Side-chain changes in a minibinder against a Pricia major tropism determinant domain protein

The starting design was an 84-residue helical minibinder that lay with its third and fourth helices across strands and loops of the major tropism determinant N-terminal domain-containing protein from Pricia sp. All structures and binding outcomes described here were computed, and none was measured.

Target sequence: MREITFQKVLETQSATGAAKVGEYATTPDGRIWRYVKANEALVLSNALTRIANSDQDTVASTTDGAGDETIITQVSAGFTVGDFNDAYGLVDSGTGKGQFFKIKTNDATRLFLFSDYALSTTLVVGDSDIVIVRPYLAEKTATSTLNQIPLGIAQVAFTSGDFGYALISGPGSVLAGAALVANELCTPGDNTEGTLITVASGETVDDVSSFGRTLVANDTADVAGMIMADMW

Starting binder sequence: MEELKKVLKKQNKKELEEYLEKVYEKEKDPKKGMEIFNEFMAVVRAFKKNAKSKKERYFFDYARNYTFKLRRKTKEKYKKLASQ

In silico complex, binder last:
């Protein structure tokens, strides 16, 4: 795991990341951080999920055929160059089903894989299909979406498209979506994106996403709270 | 192709589904059908890239998923015919 200073963990990068998205880092106090790319503007203390299911659960039929071990080609794909940098892919049907890979970059018709993810089974035109996901693109938690994947909590502001670390383990700040109860489970807020609320003991909730537990009580919404993050 | 773009601009799920199902049923050659849906996915991908809101992106993701579903059905027809 990469060690990082308290100062550098709060820096963001605008064009080229200082790390690869999904990489972990630890600060001297033992907190753990995940490197993410912001898909929208994020403010300090925002709770984050990967981009919404409808934006990320793309089923891309981007190849019908065999390429060499590190190239997947779909002649009529119409990809935007670079859209799938550092994305993950899966052959989800046809010849080669079950192969999992990581995309280094792409042009309009080709996905170039990292060599460590070279295909072991050649794909077949007209048979093999793939899906592509980008699980480390971050957005504020949604108020109307059940079961969000906790990605981290912003401890610094991000401009849309920026890279940086989000807190995933240890003490940190959150935005309160309601009055918070100490030591209680934190889940996405009902009324404001990127906030957390607490779940009272014995209550049923439709959104079971957990970001950790509160460290202190807060008397009202719209203030910063303190969380023991637990998304590792 | 221009008709797909008009349908996408309306951002209505029912009209989108009806249009795509009509294309799926009309094209009897599965190989040609797969090529049509590949082109449709490229168009939808462009609309998603240019979306101005999360709501628009959600719609275009739905459109792509529906298009891919029909392409997958078309692929199974092609494989079935190829095995005869």
């Amino acid at each position: 795991m990469r060690e990082i200073t308290f100062q550098k963990v709060l820096e963001t990068q605008s064009a080229t990341g200082a790390a690869k998205v999904g990489e972990y880092a630890t600060t001297p106090d033992g907190r753990i951080w995940r490197y993410v790319k912001a898909n929208e503007a994020l403010v300090l203390s925002n709770a984050l999920t990967r981009i919404a299911n409808s934006d990320q659960d793309t089923v891309a039929s981007t190849t019908d055929g065999a390429g060499d071990e590190t190239i997947i080609t779909q002649v009529s794909a119409g990809f935007t160059v670079g859209d799938f940098n550092d994305a993950y892919g899966l052959v989800d049907s046809g010849t080669g089903k079950g192969q999992f890979f990581k995309i280094k970059t792409n042009d309009a018709t080709r996905l170039f894989l990292f060599s460590d993810y070279a295909l072991s089974t050649t794909l077949v035109v007209g048979d093999s299909d793939i899906v592509i996901v980008r699980p480390y693109l971050a957005e504020k938690t949604a108020t109307s979406t059940l079961n969000q994947i906790p990605l981290g909590i912003a401890q610094v502001a991000f401009t849309s498209g920026d890279f940086g670390y989000a807190l995933i383990s240890g003490p940190g700040s959150v935005l309160a979506g309601a009055a918070l109860v100490a030591n209680e489970l934190c889940t996405p807020g009902d009324n404001t994106e990127g906030t957390l609320i607490t779940v009272a003991s014995g209550e049923t909730v439709d959104d079971v996403s957990s970001f950790g537990r509160t460290l202190v009580a807060n008397d009202t919404a719209d203030v910063a709270g303190m969380i023991m993050a637990d998304m590792w | 192709m221009e008709e797909l773009k008009k349908v996408l601009k309306k951002q209505n799920k029912k009209e989108l589904e009806e249009y795509l199902e009509k294309v799926y049923e009309k094209e009897k050659d599965p190989k040609k059908g797969m090529e049509i849906f590949n082109e449709f996915m490229a168009v939808v991908r462009a609309f998603k890239k240019n979306a101005k809101s999360k709501k628009e992106r959600y719609f275009f993701d739905y459109a792509r998923n529906y298009t891919f579903k029909l392409r997958r059905k078309t692929k199974e027809k092609y494989k079935k015919l190829a095995s005869q």

From helix 3, binder Arg45 reached a target loop at Ala77 and Phe79. Along helix 4, binder Lys54 and Arg57 formed salt bridges with target Glu139, Tyr58 rested against target Ala52, and Phe68, Arg72, Lys75 and Lys79 met an acidic patch made up of target Asp92, Asp127 and Asp129. Each candidate changed a binder residue and was compared with the reference, the best design up to that point.

The first candidate carried p.Met34Glu, in helix 3, where the methionine only grazed target Gly126. It was a poorer predicted binder and was set aside. The glutamate variant could not be placed reliably on the target, so its contacts are unknown. A negative charge may have been unwelcome so near the acidic patch.

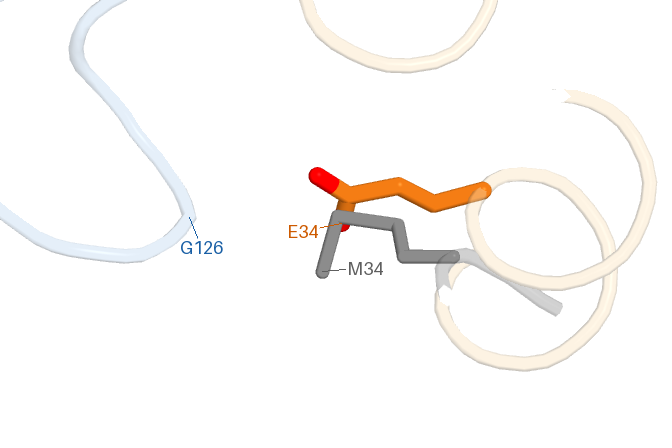
The p.Met34Glu change beside target Gly126, with the old side chain gray, the new one orange and target residues blue. Only one of the repeated predictions is pictured each time, with dashes for its possible hydrogen bonds; the text follows the consensus of the predictions, so the two can differ.

In helix 4, p.Arg64Ala shortened an arginine that had no persistent contact with the target. This candidate came out ahead in the prediction and became the reference. Alanine made no lasting contact either, so the contacts did not explain the gain. Its strong preference for helices, or the removal of a long, charged side chain, may have helped.

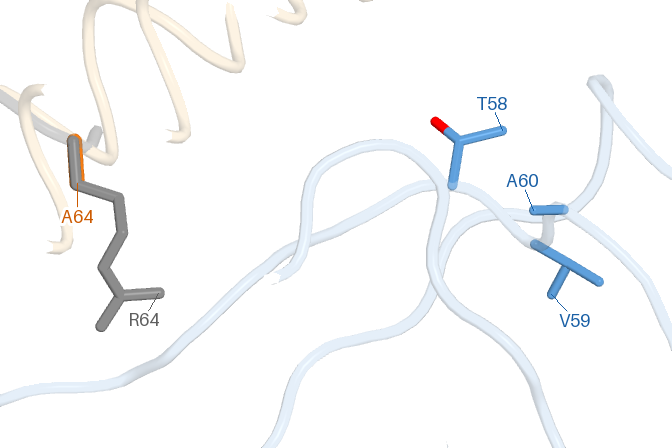
The p.Arg64Ala change near target Thr58, Val59 and Ala60.

One helical turn further on, p.Phe68Leu replaced a ring that lay against target Gln56, Asp57 and Asp129. The change was expected to reduce affinity sharply and was dropped. No dependable binding arrangement emerged for it. Leucine is also hydrophobic, but probably lacked the broad, flat face needed to cover this stretch of the target.

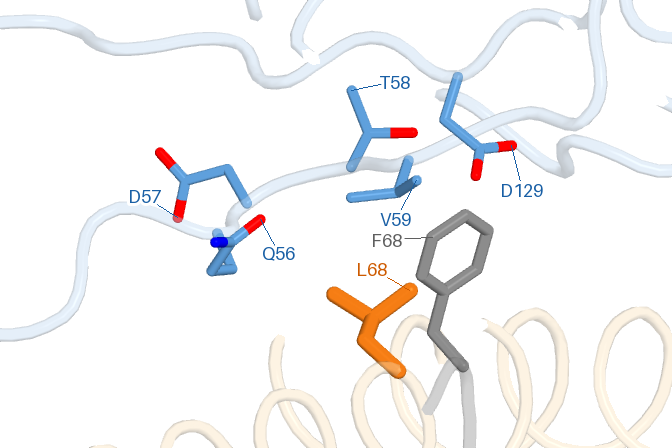
The p.Phe68Leu change with target Gln56, Asp57, Thr58, Val59 and Asp129.

The change p.Lys49Asn affected a helix 3 lysine that hydrogen-bonded to target Thr80. The candidate was a better predicted binder and took over as the reference. Asn49 bonded to the backbone of target Gly78, while binder Arg45 gained a hydrogen bond to the backbone of target Ala77 and contact with Gly78. The shorter, neutral side chain may have let the helix settle more closely against this loop.

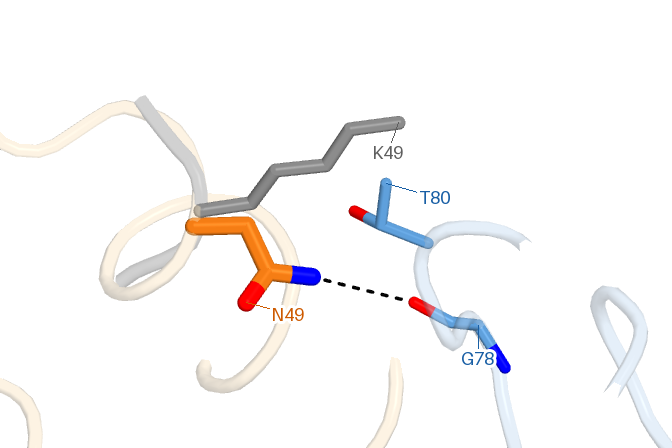
The p.Lys49Asn change with target Gly78 and Thr80.

With p.Glu76Gln, helix 4 lost the charge of a glutamate that had no regular partner on the target. The candidate came out behind in the prediction and was not kept. Glutamine likewise found no partner, leaving the loss unexplained by interface contacts. The glutamate might have steadied the helix through its positively charged neighbors.

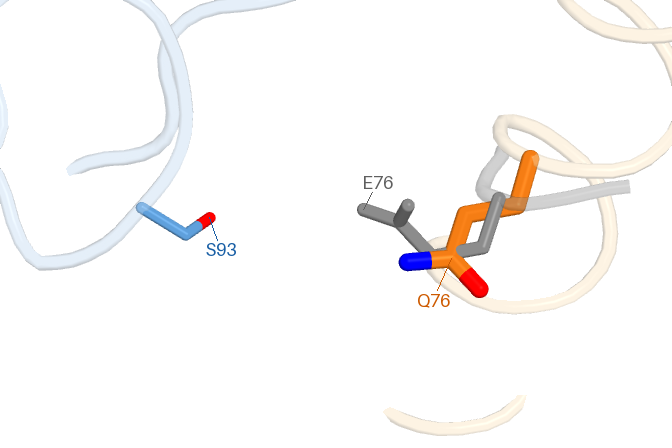
The p.Glu76Gln change near target Ser93.

In helix 3, p.Ala42Tyr enlarged a residue that had only brushed target Ser76 and Ala77. This was expected to enhance affinity, and the tyrosine was carried forward. Its ring lay against target Gly78. Elsewhere, binder Tyr58 gained a hydrogen bond to target Glu139, and Arg45 lost one to the backbone of target Ser76. Glycine leaves the backbone exposed, so the ring probably covered a surface that alanine could not reach.

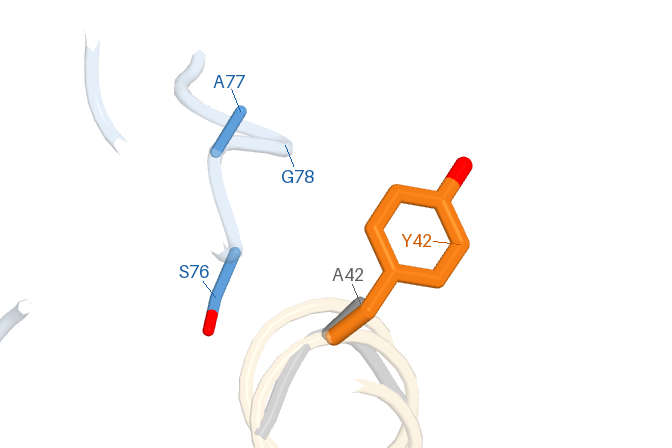
The p.Ala42Tyr change with target Ser76, Ala77 and Gly78.

The next candidate introduced p.Arg45Gln. The arginine formed a salt bridge with target Asp57, hydrogen-bonded to the backbone of Gln56 and Ala77, and lay along the target loop from Ala77 to Phe79. The candidate was expected to be a much weaker binder and was discarded. Gln45 made only glancing contact with target Ser54 and Gln56, the binder shifted position, and its Tyr42 left target Gly78. New contacts with target Asn53 and Ala142 did not compensate. Glutamine apparently lacked the charge and reach to tie strand and loop together.

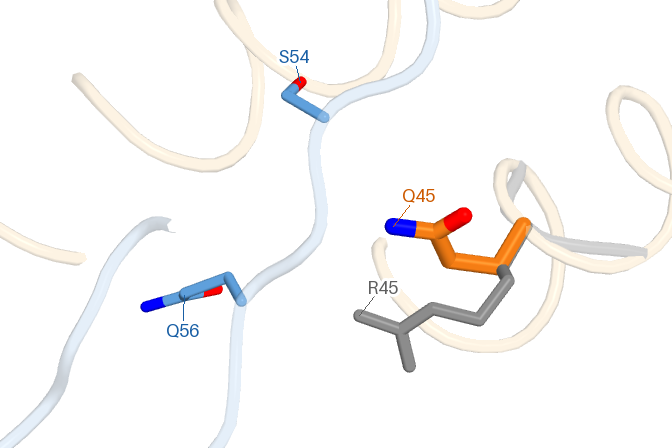
The p.Arg45Gln change with target Ser54 and Gln56, the old binder superimposed on the new pose.

In p.Thr74Ser, a helix 4 threonine with no sustained target contact lost its methyl group. Predicted binding was essentially unchanged, and the reference stood. Serine also stayed clear of the target, although binder Tyr42 picked up contact with target Ala77. The methyl group seemed to matter little at this distance from the interface.

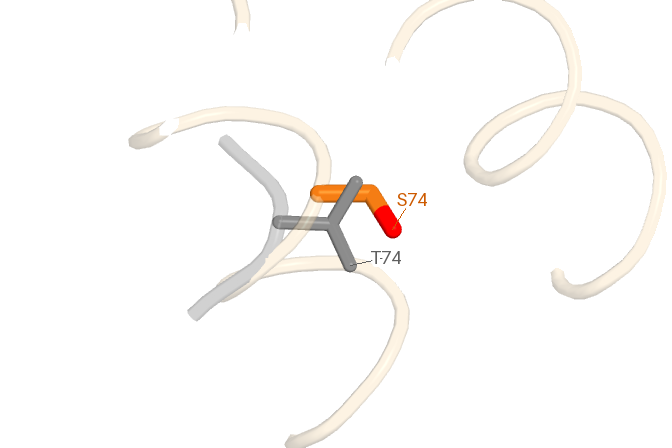
The p.Thr74Ser change, with no target residue close enough to be drawn.

The change p.Ala46Gln lengthened a helix 3 residue that had not consistently reached the target. The candidate came out level in the prediction, so alanine was retained. Gln46 hydrogen-bonded to the backbone of target Gly78, and binder Asn49 gained a bond to target Thr80. Exposed hydrogen bonds may add little, because they replace bonds to water and restrain a flexible side chain.

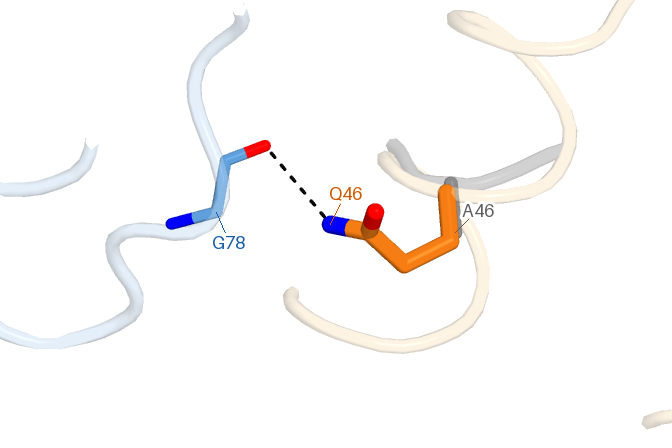
The p.Ala46Gln change beside target Gly78.

On helix 4, p.Lys75Asn replaced a lysine that formed a salt bridge with target Asp129, lay against Asp127 and bonded to its backbone. The result was a poorer predicted binder, and the lysine stayed. Asn75 bonded instead to the backbone of target Gly126, and binder Asn38 lost its contacts with target Val75 and Ser76. A short, neutral amide was probably an inadequate substitute for a positive charge among these aspartates.

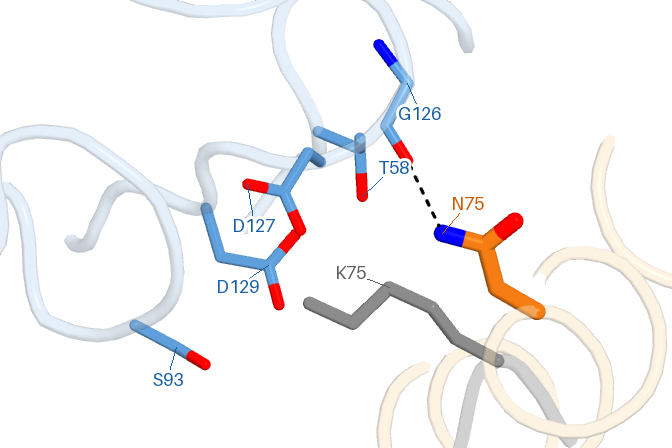
The p.Lys75Asn change with target Thr58, Ser93, Gly126, Asp127 and Asp129.

Binder position 68 was varied again with p.Phe68Trp, exchanging the ring that covered target Gln56, Asp57 and Asp129. This candidate was a comparable predicted binder, and phenylalanine remained in the reference. Tryptophan covered the same residues. Binder Asn65 gained a hydrogen bond to target Gln56, while Arg71 gave up its bond to target Thr58 and replaced Arg72 as a salt-bridge partner of target Asp129. Taken with the leucine result, this suggested that the site needed an aromatic face but gained nothing from a larger one.

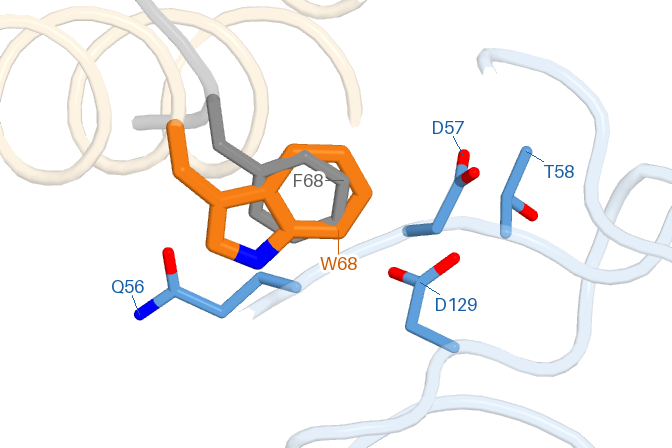
The p.Phe68Trp change with target Gln56, Asp57, Thr58 and Asp129.

The change p.Arg72Lys preserved the charge of a helix 4 arginine that formed salt bridges with target Asp92 and Asp129. The candidate came out far behind in the prediction and was rejected. Lys72 kept the bridge to Asp92 but merely rested against Asp129. Binder Arg45 also lost its bond to the backbone of target Gln56. The broad guanidinium group of arginine can probably span the aspartates in a way that the compact amine of lysine cannot.

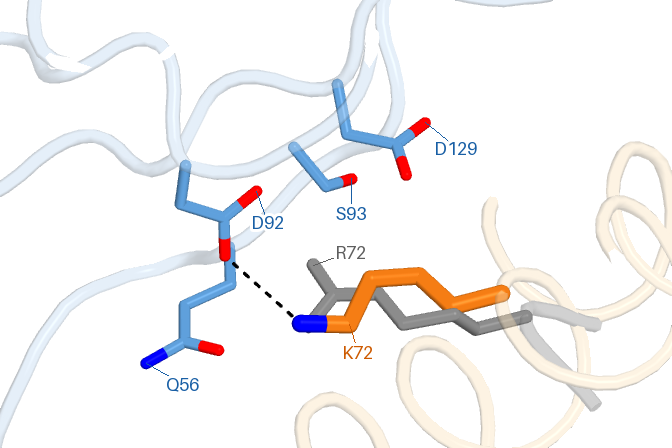
The p.Arg72Lys change with target Gln56, Asp92, Ser93 and Asp129.

Near the start of helix 4, p.Tyr58Asp removed a ring that lay against target Ala52 and Asn53 and hydrogen-bonded to Glu139 and the Ala52 backbone. The candidate was expected to be a stronger binder and became the reference. Asp58 bonded to target Asn53, and binder Asn49 gained a bond to target Thr80. Binder Asn38 lost its contacts with target Val75 and Ser76, and Arg45 came away from target Gly78. Given these losses, the contacts offered no clear explanation, although a small hydrogen-bond acceptor may have suited Asn53 better than a bulky ring.

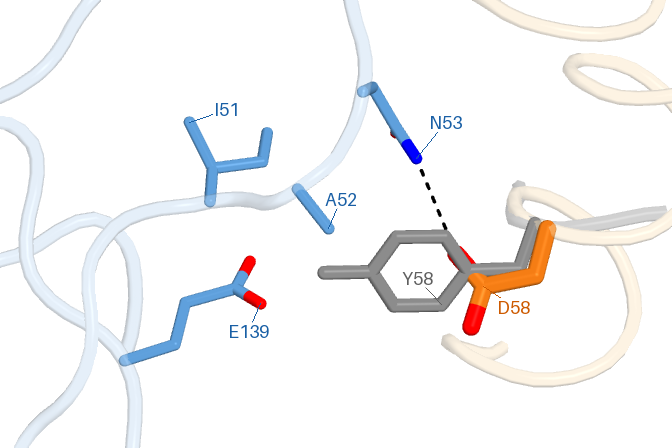
The p.Tyr58Asp change with target Ile51, Ala52, Asn53 and Glu139.

With p.Ala64Lys, a positive charge returned to a position where alanine had no stable target contact. The change was expected to reduce affinity and was not adopted. Lys64 lay against target Asp55 and bonded to the backbone of Ser54. Binder Lys48, however, lost its salt bridge to Asp55 and sat near the like-charged target Arg134, while binder Arg71 lost contact with target Thr58. The new lysine may have displaced Lys48. Both long, basic residues tested at position 64 thus fared worse than alanine in the prediction.

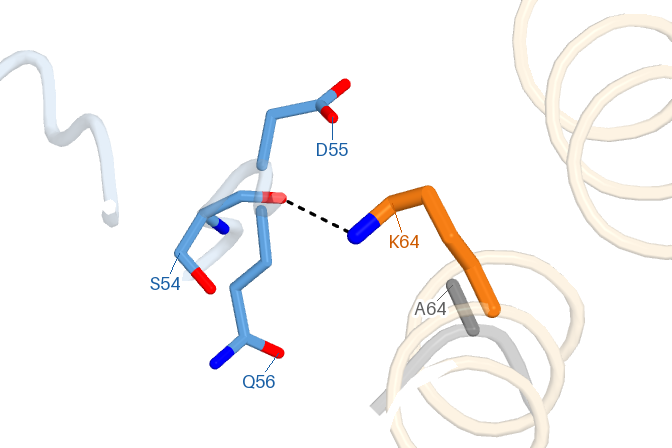
The p.Ala64Lys change with target Ser54, Asp55 and Gln56.

Another candidate carried p.Arg45Ala. In this reference, the arginine formed salt bridges with target Asp55 and Asp57, bonded to the backbone of Gln56 and Ala77, and lay against Ala77 and Phe79. The candidate was a far poorer predicted binder, and arginine was kept. The alanine variant had no trustworthy placement on the target. As with glutamine, the likely cause was the loss of a long, charged link between strand and loop.

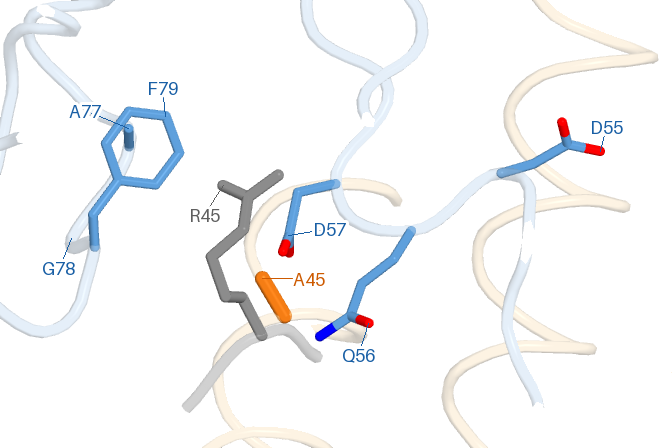
The p.Arg45Ala change with target Asp55, Gln56, Asp57, Ala77, Gly78 and Phe79.

The change p.Arg72His put an imidazole ring in place of the arginine bridging target Asp92 and Asp129. It was expected to reduce affinity greatly, and the reference was unchanged. His72 only skimmed target Ser93 and Asp129 and formed no salt bridge. Histidine is shorter and mostly uncharged at neutral pH. Together with the lysine result, this suggested that the site depended on both the charge and the shape of arginine.

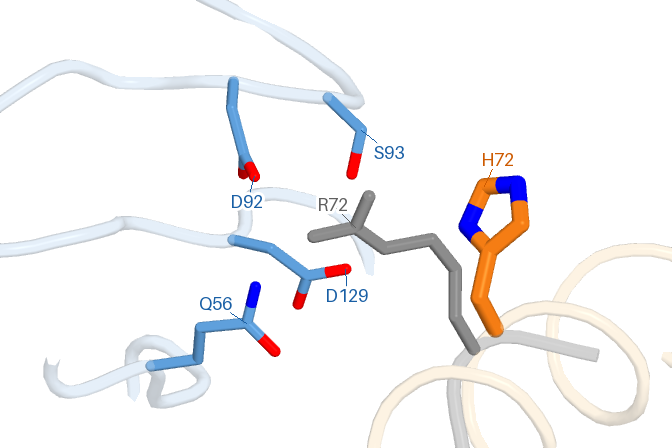
The p.Arg72His change with target Gln56, Asp92, Ser93 and Asp129.

The best design overall carried p.Ala42Tyr/p.Lys49Asn/p.Tyr58Asp/p.Arg64Ala. It was a far better predicted binder than the starting design, and its interface was modelled with confidence.

Final binder sequence: MEELKKVLKKQNKKELEEYLEKVYEKEKDPKKGMEIFNEFMYVVRAFKNNAKSKKERDFFDYAANYTFKLRRKTKEKYKKLASQ

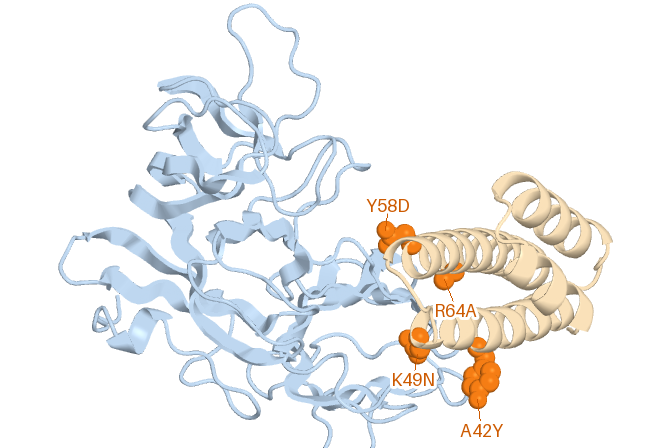
The final complex, with the target pale blue, the binder pale orange and the side chains that differ from the start shown as orange spheres.

For this target, the predictions favored a binder built around Arg45, linking target Asp55 and Asp57 to the Ala77 loop, and Arg72, spanning target Asp92 and Asp129. They also favored an aromatic ring, phenylalanine or tryptophan, at binder position 68 and a lysine at 75 against the acidic patch. Around this core, they preferred Tyr42 over target Gly78, short polar residues at binder positions 49 and 58 facing target Thr80 and Asn53, and alanine at 64. Binder Lys48, Lys54, Arg57 and Lys79 supplied further modelled salt bridges, but were not varied.

The predictions argued against replacing Arg45 or Arg72, even with lysine in the latter case. They also disfavored leucine at binder position 68, asparagine at 75, a long basic side chain at 64, glutamate at 34 and glutamine at 76. An added contact was not enough by itself to improve predicted binding, particularly when an existing salt bridge was lost with it.